The target was an ATP-binding protein from Pseudomonadota.

Target sequence: MNIQIADITLHIDESLDAENRARIETAIRAVDGVVSVHAQTDRPHLMIVGYNPEKTSSAAILEAATAQGIHAELIGL

Starting antibody Fv, numbered sequentially along each chain: VH: DVHLQESGPGLVKPSQSLSLTCYVTGYSITSDYAWTWIRQFPGNKLEWMGYIIDDGRTNYNPSLKNRISITRDTSKNQFFLKLNSVTAEDTASYYCAAKYYPKRPSKHYWGQGTTLTVSS VL: QIVLTQSPAIMSASPGEKVTLTCSASSTVSSSHLYWYQQKPGSSPKLWIYSASNLASGVPARFSGSGSGTSYSLTISSLEAEDGASYFCHQGNTNPPTFGGGTKLEIK

Predicted starting complex, target first:
Amino acid sequence: MNIQIADITLHIDESLDAENRARIETAIRAVDGVVSVHAQTDRPHLMIVGYNPEKTSSAAILEAATAQGIHAELIGL
Amino acid sequence: DVHLQESGPGLVKPSQSLSLTCYVTGYSITSDYAWTWIRQFPGNKLEWMGYIIDDGRTNYNPSLKNRISITRDTSKNQFFLKLNSVTAEDTASYYCAAKYYPKRPSKHYWGQGTTLTVSS
Amino acid sequence: QIVLTQSPAIMSASPGEKVTLTCSASSTVSSSHLYWYQQKPGSSPKLWIYSASNLASGVPARFSGSGSGTSYSLTISSLEAEDGASYFCHQGNTNPPTFGGGTKLEIK
Repeated sequence: MNIQIADITLHIDESLDAENRARIETAIRAVDGVVSVHAQTDRPHLMIVGYNPEKTSSAAILEAATAQGIHAELIGL
Repeated sequence: DVHLQESGPGLVKPSQSLSLTCYVTGYSITSDYAWTWIRQFPGNKLEWMGYIIDDGRTNYNPSLKNRISITRDTSKNQFFLKLNSVTAEDTASYYCAAKYYPKRPSKHYWGQGTTLTVSS
Repeated sequence: QIVLTQSPAIMSASPGEKVTLTCSASSTVSSSHLYWYQQKPGSSPKLWIYSASNLASGVPARFSGSGSGTSYSLTISSLEAEDGASYFCHQGNTNPPTFGGGTKLEIK
């Protein structure tokens, strides 16, 4: 059984401190099918999310972020 | 306003690679846009192909992932499409586009398109 | 991927008529990521409606958009000759982004 992992990048409008960033990352990681959440220190408004598209979608990942009360969008979609 | 212009129309033989250039003016290609390729087949069906963003990360349509490459040259303010192993099914009009991503309303700019024909 | 279905593929109407174009999605699309494009022959698509109901810059007020979930529509309250074009719905909710097959609106 081969699992293909998809990547998507979110842009978050707000400037998040470390506590709020960790909260958003935790919410995204809790989505069934998400395998990774990464942010680079030099790109604090971007989050790169790896996920199994057979289990979840970019829409569900976006909702997990915005449900935390921040404004976000999927890049390029 | 961002202005986008694709390279001219081309004829490519099956099994070769197509290469297209998007010339960008009005904004730097390092700006907060997704620098995007979209194609339109005969019969008008549109397909999103993928993008490259300011830090060089790409996102590709899964249907093309093994054949597509999107790159950029920031010194020339250009981005590029390469599609390998083309067949007649790749005959289409190819558009480059810029989609602003930090906030709404989204700003969407499209080039005028260039036709590519895959024929023996 | 999300399939967007637009029916009918071709529609004819006379100036002054009310026209409604539909877009049906195979699964839920957030209205904030539902778009409509207008394309005239020989031209690239132009953003017409964003976030399901907001008119893009320069779009006449006779246009409106509505819908949610899996059902969206574009309405022209009183058709003008210049409105003849193909109209595409587009979702940016789920990767890969997809387009409907379009409705070609022909003016009688």

All structures and binding effects described here were computed, not measured.

The first mutant was VH Lys99Asn, in CDR-H3, where the lysine only grazed target Gly76 and Leu77. Predicted affinity rose, and this became the best design so far. The asparagine packed against Gly76 and hydrogen-bonded to its backbone, while VH Trp48 lost its own bond there. A short amide probably suited this exposed main chain better than a long, charged side chain.

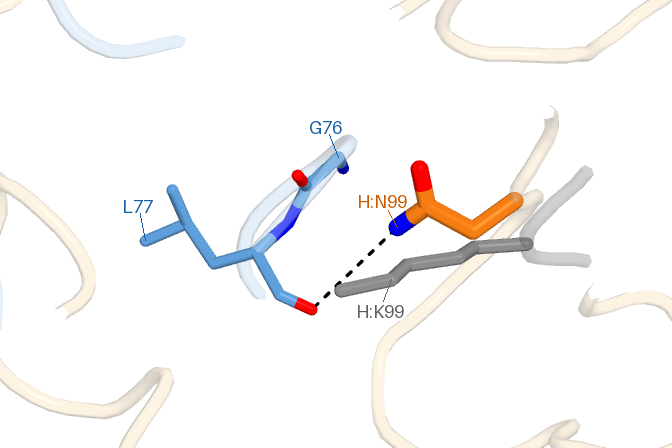
VH Lys99Asn beside target Gly76 and Leu77, with the old side chain in gray, the new one in orange and target residues in blue. Only one of the repeated predictions is pictured each time, with dashes for its possible hydrogen bonds; the discussion ignores those that don't recur across predictions.

Next came VH Asn59His in CDR-H2, replacing a residue in faint contact with target Asp7, Ile8 and Leu77. The modelled interaction got weaker, and the asparagine stayed. No reliable pose emerged, so a poor fit of the bulkier ring is only a guess.

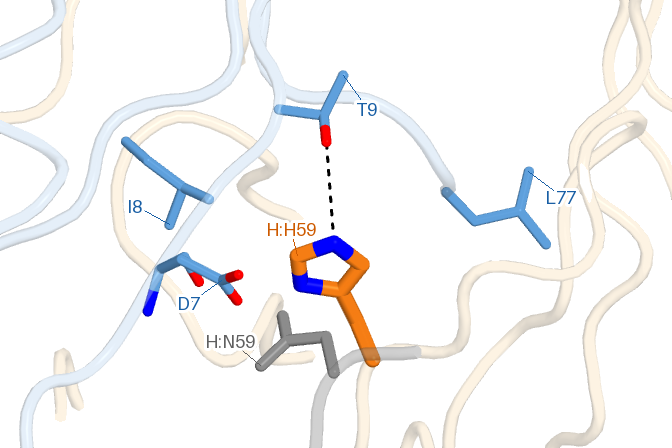
VH Asn59His near target Asp7, Ile8, Thr9 and Leu77.

VH Asn99Lys was then paired with VL Gly92Glu. Asn99 had bonded to target Gly76, and Gly92, in CDR-L3, had brushed target Leu74 and Leu77. The pair was predicted to diminish binding sharply and was dropped. The complex could not be modelled with confidence. Restoring the lysine undid the earlier gain, and a charge beside two leucines may have added to the cost.

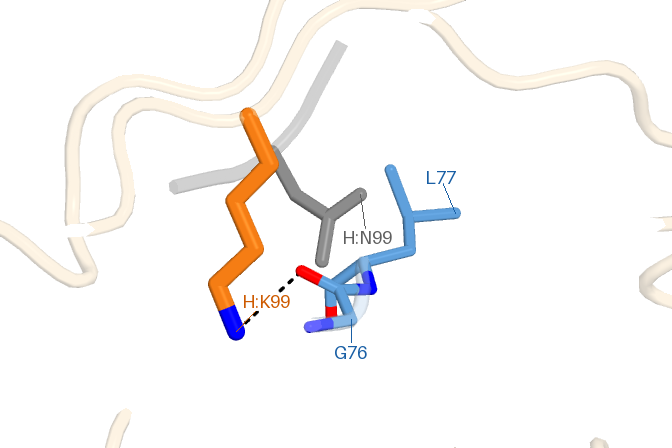
VH Asn99Lys with target Gly76 and Leu77.

VH Asp54Asn altered a CDR-H2 residue that formed a salt bridge with target Arg43. The predicted effect was negative, so the aspartate was kept. The mutant's pose was uncertain, but because asparagine is nearly the same shape, the missing charge was the likely cause.

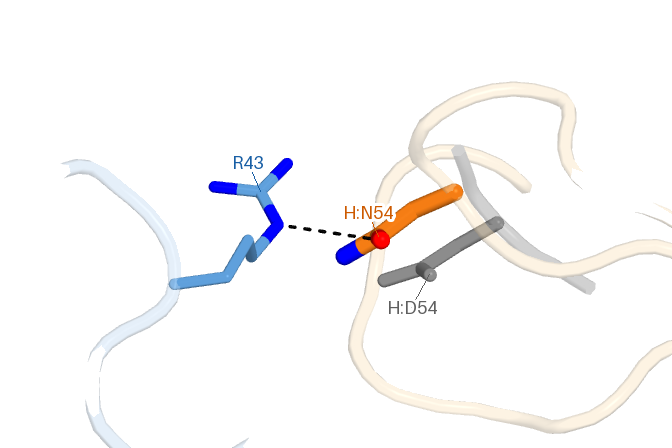
VH Asp54Asn and target Arg43.

Another mutant combined VH Pro102Tyr with VL Thr94Gln. The proline had rested on target Leu74, while the threonine lay at the fringe of target Ser57, Ser58 and Ala59. Predicted affinity fell steeply, and neither mutation was retained. There was no trustworthy pose. Replacing proline may have loosened CDR-H3, though the two effects could not be separated.

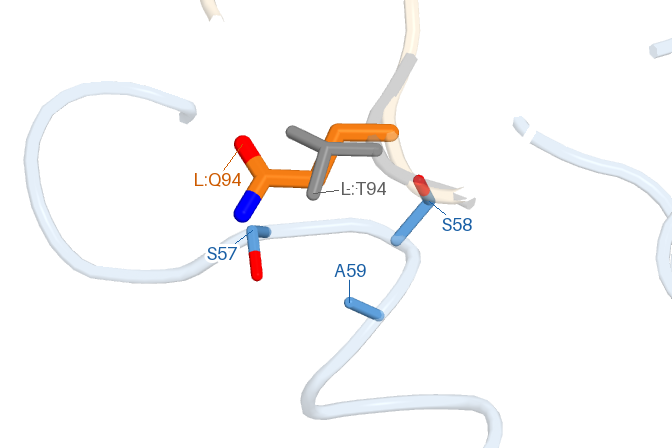
VL Thr94Gln near target Ser57, Ser58 and Ala59, with the mutant laid onto the earlier design's pose.

VL Thr94Trp and VL Asn95Tyr changed neighboring positions in CDR-L3. Thr94 had hardly engaged the target, whereas Asn95 had packed against target Leu77 and bonded through its backbone to target Ser58. The modelled interaction got much stronger, making this the best design so far. Trp94 lay against target Ser57 and Ala59, and Tyr95 reached target Ile8 while keeping the backbone bond. Elsewhere, VH Asn59 bonded to the backbone of target Asp7, VH Pro102 met target His11, and the VH Lys103 backbone bonded to target Asp13, although VH Asn99 let go of Gly76. The two rings probably covered surface that the smaller residues had left open, but neither could be credited alone.

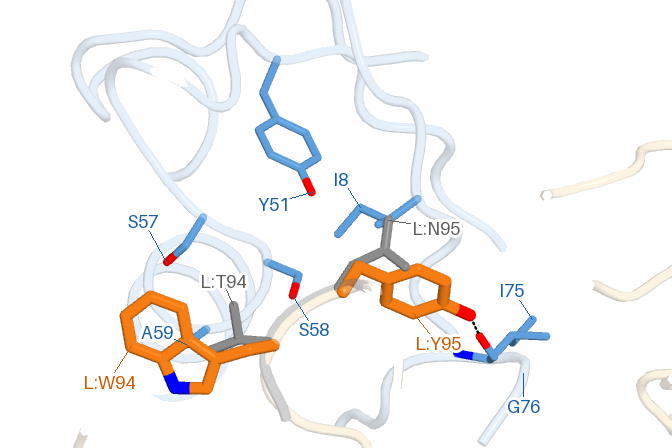
VL Thr94Trp and Asn95Tyr among target residues including Ile8, Ser57, Ser58 and Ala59.

On that background, VL His33Leu was tried with VL Asn93Tyr. His33, in CDR-L1, had packed against target Glu73 and bonded to the backbone of target Leu74. Asn93 had touched target Ala59 and used its own backbone to bond to Ser58 and Ala59. This combination was predicted to destabilize the complex severely and was set aside. No dependable pose was found. Leucine cannot make the histidine's side-chain hydrogen bond, but this mutant alone could not show which mutation was responsible.

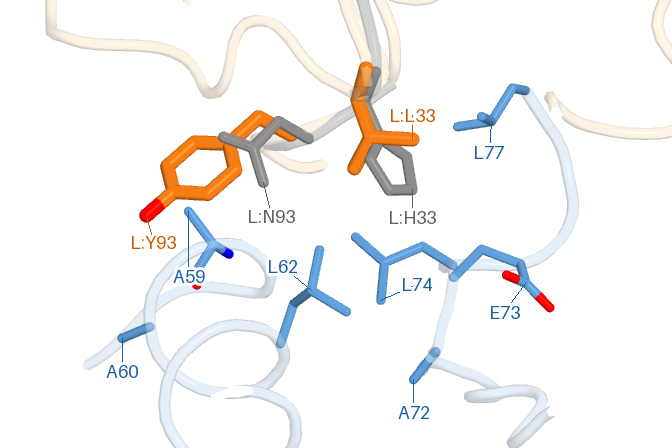
VL His33Leu and Asn93Tyr near target Ala59, Leu62, Glu73 and Leu74, with the mutant laid onto the earlier design's pose.

VL Pro97Ile replaced a CDR-L3 residue that just reached target Gly76 and Leu77. The predicted effect was strongly negative, and the proline stayed. Isoleucine did pack against both residues, but VH Pro102 and Lys103 lost their hold on target His11 and Asp13. The proline may have mattered more for loop shape than for direct contact.

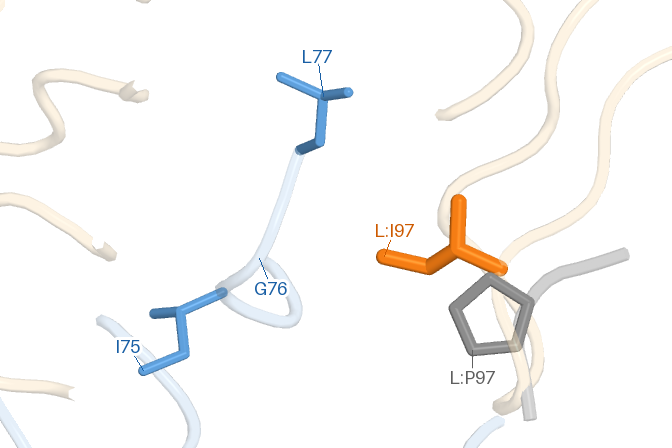
VL Pro97Ile beside target Ile75, Gly76 and Leu77.

VH Tyr51Gly removed a CDR-H2 ring that lay across target Ile75 and Gly76. The modelled interaction became far weaker, so the mutant was discarded. Glycine scarcely reached Gly76, and new packing of VH Ile53 on Ile75 apparently could not make up for the missing tyrosine.

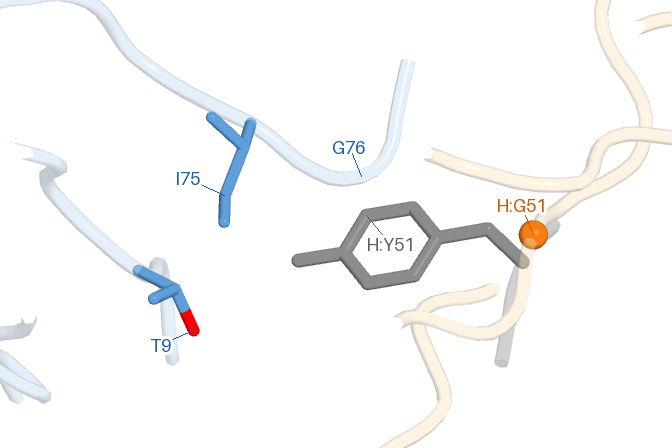
VH Tyr51Gly with target Thr9, Ile75 and Gly76.

VL Asn93Asp put a charge on the residue that held target Ser58 and Ala59. Predicted affinity fell, and the mutation was not kept. Both backbone bonds survived, but the packing against Ala59 was lost. A carboxylate was probably unwelcome so close to target Leu62 and the acidic Glu63.

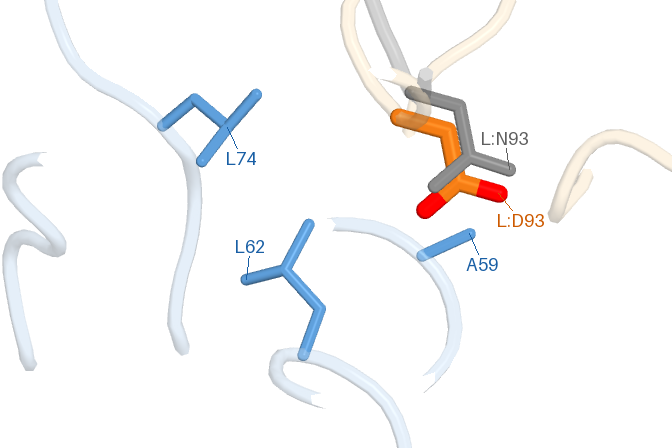
VL Asn93Asp near target Ala59, Leu62 and Leu74.

With VH Tyr51Phe, the ring on target Ile75 and Gly76 was stripped of its hydroxyl. This was predicted to diminish binding greatly, and the tyrosine remained. Phenylalanine packed against the same residues, while VH Lys103 lost target Asp13 and VL His33 lost its bond to target Leu74. The local contacts did not explain so large a drop, although the hydroxyl had bonded to the Ile75 backbone in the starting design and may have helped position the binder.

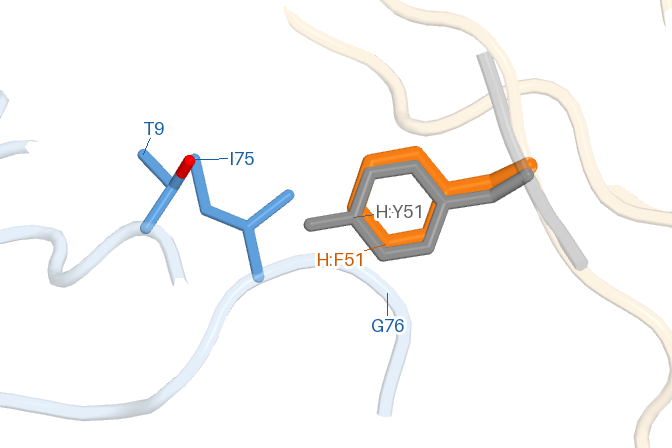
VH Tyr51Phe with target Thr9, Ile75 and Gly76.

VH Asn59Asp changed the residue now bonded to the backbone of target Asp7. The mutation was predicted to destabilize the complex and was dropped. Aspartate only skimmed target Asp7, Ile8 and Thr9. It cannot donate a hydrogen bond as the amide can, and Asp7 may have repelled it. Given the histidine result too, a small neutral amide seemed the best fit.

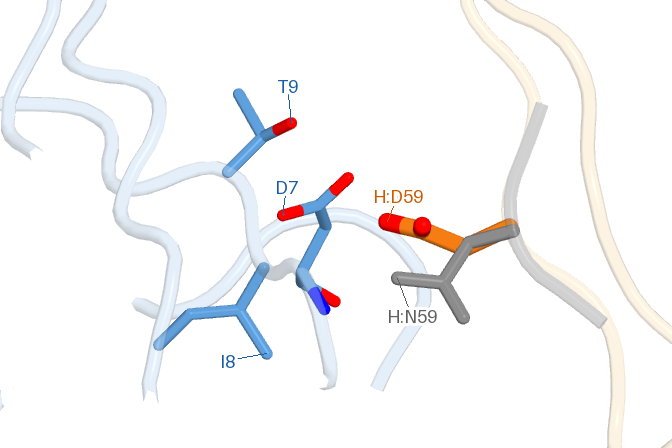
VH Asn59Asp beside target Asp7, Ile8 and Thr9.

VH Asn99Leu was made at a point when the asparagine had only marginal contact with target Leu77. Predicted affinity dropped a long way, and Asn99 was retained. The pose shifted, leucine made little contact with target Gly76, and CDR-H3 lost contacts with target His11 and Asp13. Since lysine had also fared worse, this position probably needed a compact polar group.

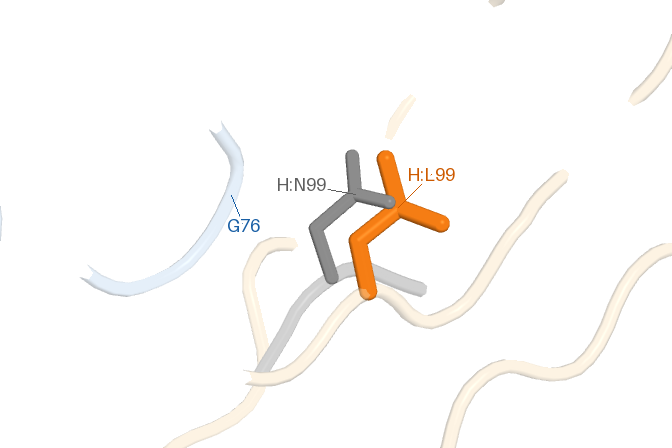
VH Asn99Leu near target Gly76, with the old binder laid onto the new pose.

VH Arg57Ser and VH Pro102Gly together shortened residues that had packed against target Ile48 and His11, respectively. The predicted effect was heavily negative, and both were rejected. The pose was too uncertain to interpret. Lost packing or a more flexible CDR-H3 could each have contributed.

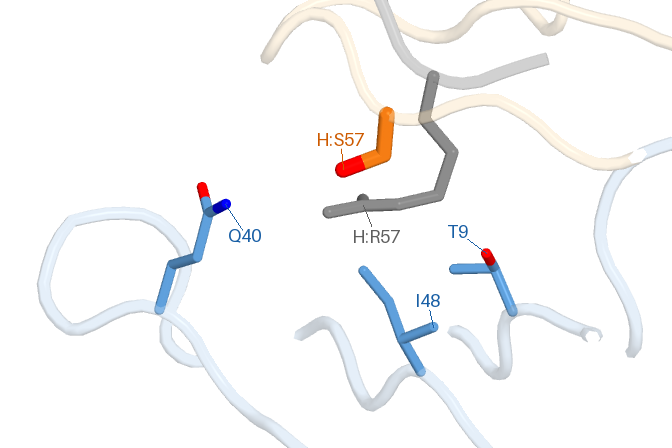
VH Arg57Ser with target Thr9, Gln40 and Ile48.

In CDR-H2, VH Ile53Thr was combined with VH Asp54Gln. Ile53 had lightly touched target Leu46 and Ile75, and Asp54 had paired with target Arg43. The modelled interaction weakened greatly, leaving the best design so far unchanged. In a shifted pose, Thr53 made no lasting contact, Gln54 grazed target Thr9, Gln40 and Leu46, and VH Tyr51 left Ile75. VH Arg57 gained a salt bridge to target Asp7, apparently to little benefit. Losing the charge at VH position 54 probably hurt again, though the threonine's share was unknown.

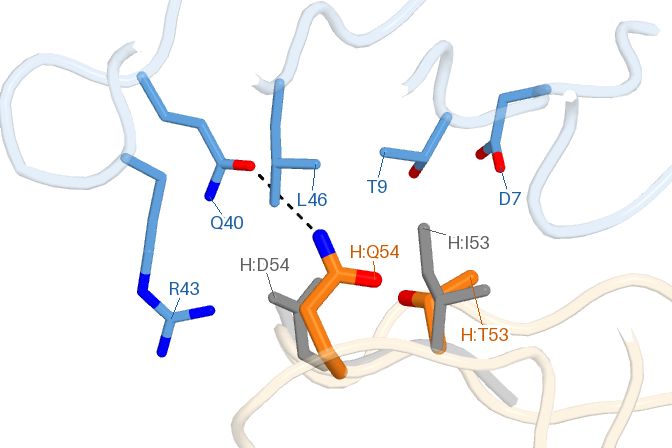
VH Ile53Thr and Asp54Gln near target Gln40, Arg43 and Leu46, with the old binder laid onto the new pose.

VL Asn93Tyr was also tested alone, replacing the asparagine that sat against target Ser58 and Ala59. It was predicted to boost binding and was carried forward. Tyrosine kept both backbone bonds, packed along the target helix at Ala59, Leu62 and Glu63, and hydrogen-bonded to Glu63. VH Asn99 also gained a bond to the backbone of target Ile75. A ring tipped with a hydrogen-bond donor plausibly suited this partly hydrophobic, partly acidic patch where aspartate had not. The result also pointed to VL His33Leu as the likely liability in the earlier pair.

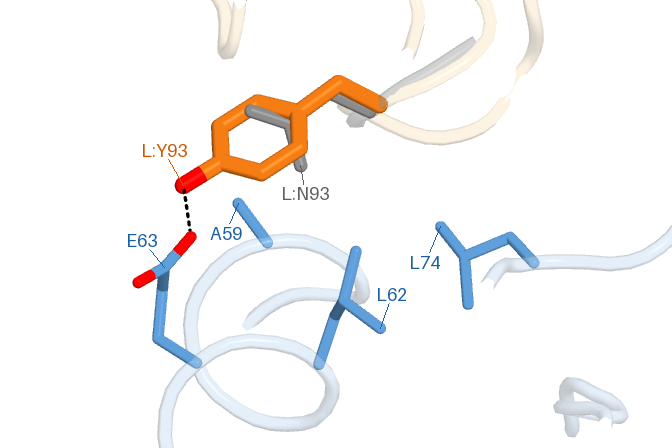
VL Asn93Tyr with target Ala59, Leu62, Glu63 and Leu74.

This mutant was the best design overall, carrying VH Lys99Asn and VL Asn93Tyr, Thr94Trp and Asn95Tyr. Its interface was modelled with confidence, and its predicted affinity was far above that of the starting design.

Final design: VH: DVHLQESGPGLVKPSQSLSLTCYVTGYSITSDYAWTWIRQFPGNKLEWMGYIIDDGRTNYNPSLKNRISITRDTSKNQFFLKLNSVTAEDTASYYCAANYYPKRPSKHYWGQGTTLTVSS VL: QIVLTQSPAIMSASPGEKVTLTCSASSTVSSSHLYWYQQKPGSSPKLWIYSASNLASGVPARFSGSGSGTSYSLTISSLEAEDGASYFCHQGYWYPPTFGGGTKLEIK

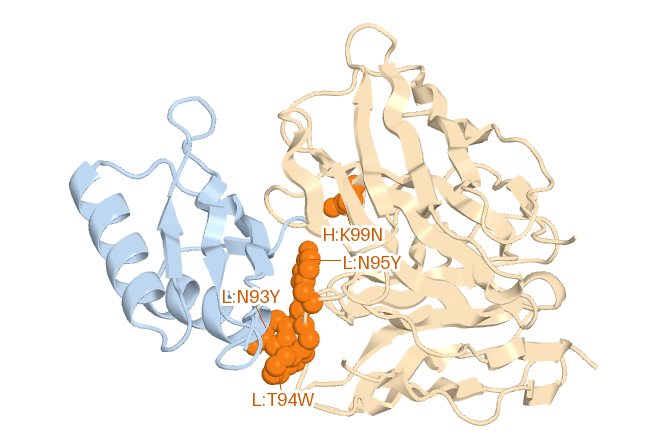
The whole final complex, with the target in pale blue, the binder in pale orange and side chains that differ from the start as orange spheres.

For this target, the predictions favored aromatic side chains at VL positions 93 to 95, covering target Ile8 and the stretch from Ser57 to Glu63 while keeping backbone bonds to Ser58 and Ala59. Around the target's C-terminal segment, Glu73 to Leu77, they favored tyrosine at VH 51, a small amide at VH 99, proline at VL 97 and probably histidine at VL 33. They also favored a negative charge at VH 54 facing target Arg43 and a neutral amide at VH 59 beside target Asp7. VH Tyr101, Pro102, Lys103 and Arg104 completed the modelled interface at target His11, Asp13 and Glu73, though none was tested alone. The changes to avoid, by these predictions, were acidic residues near target Asp7 or Glu63, neutralizing VH Asp54, trimming VH Tyr51 even by its hydroxyl, and putting aliphatic side chains at VH 99 or VL 97.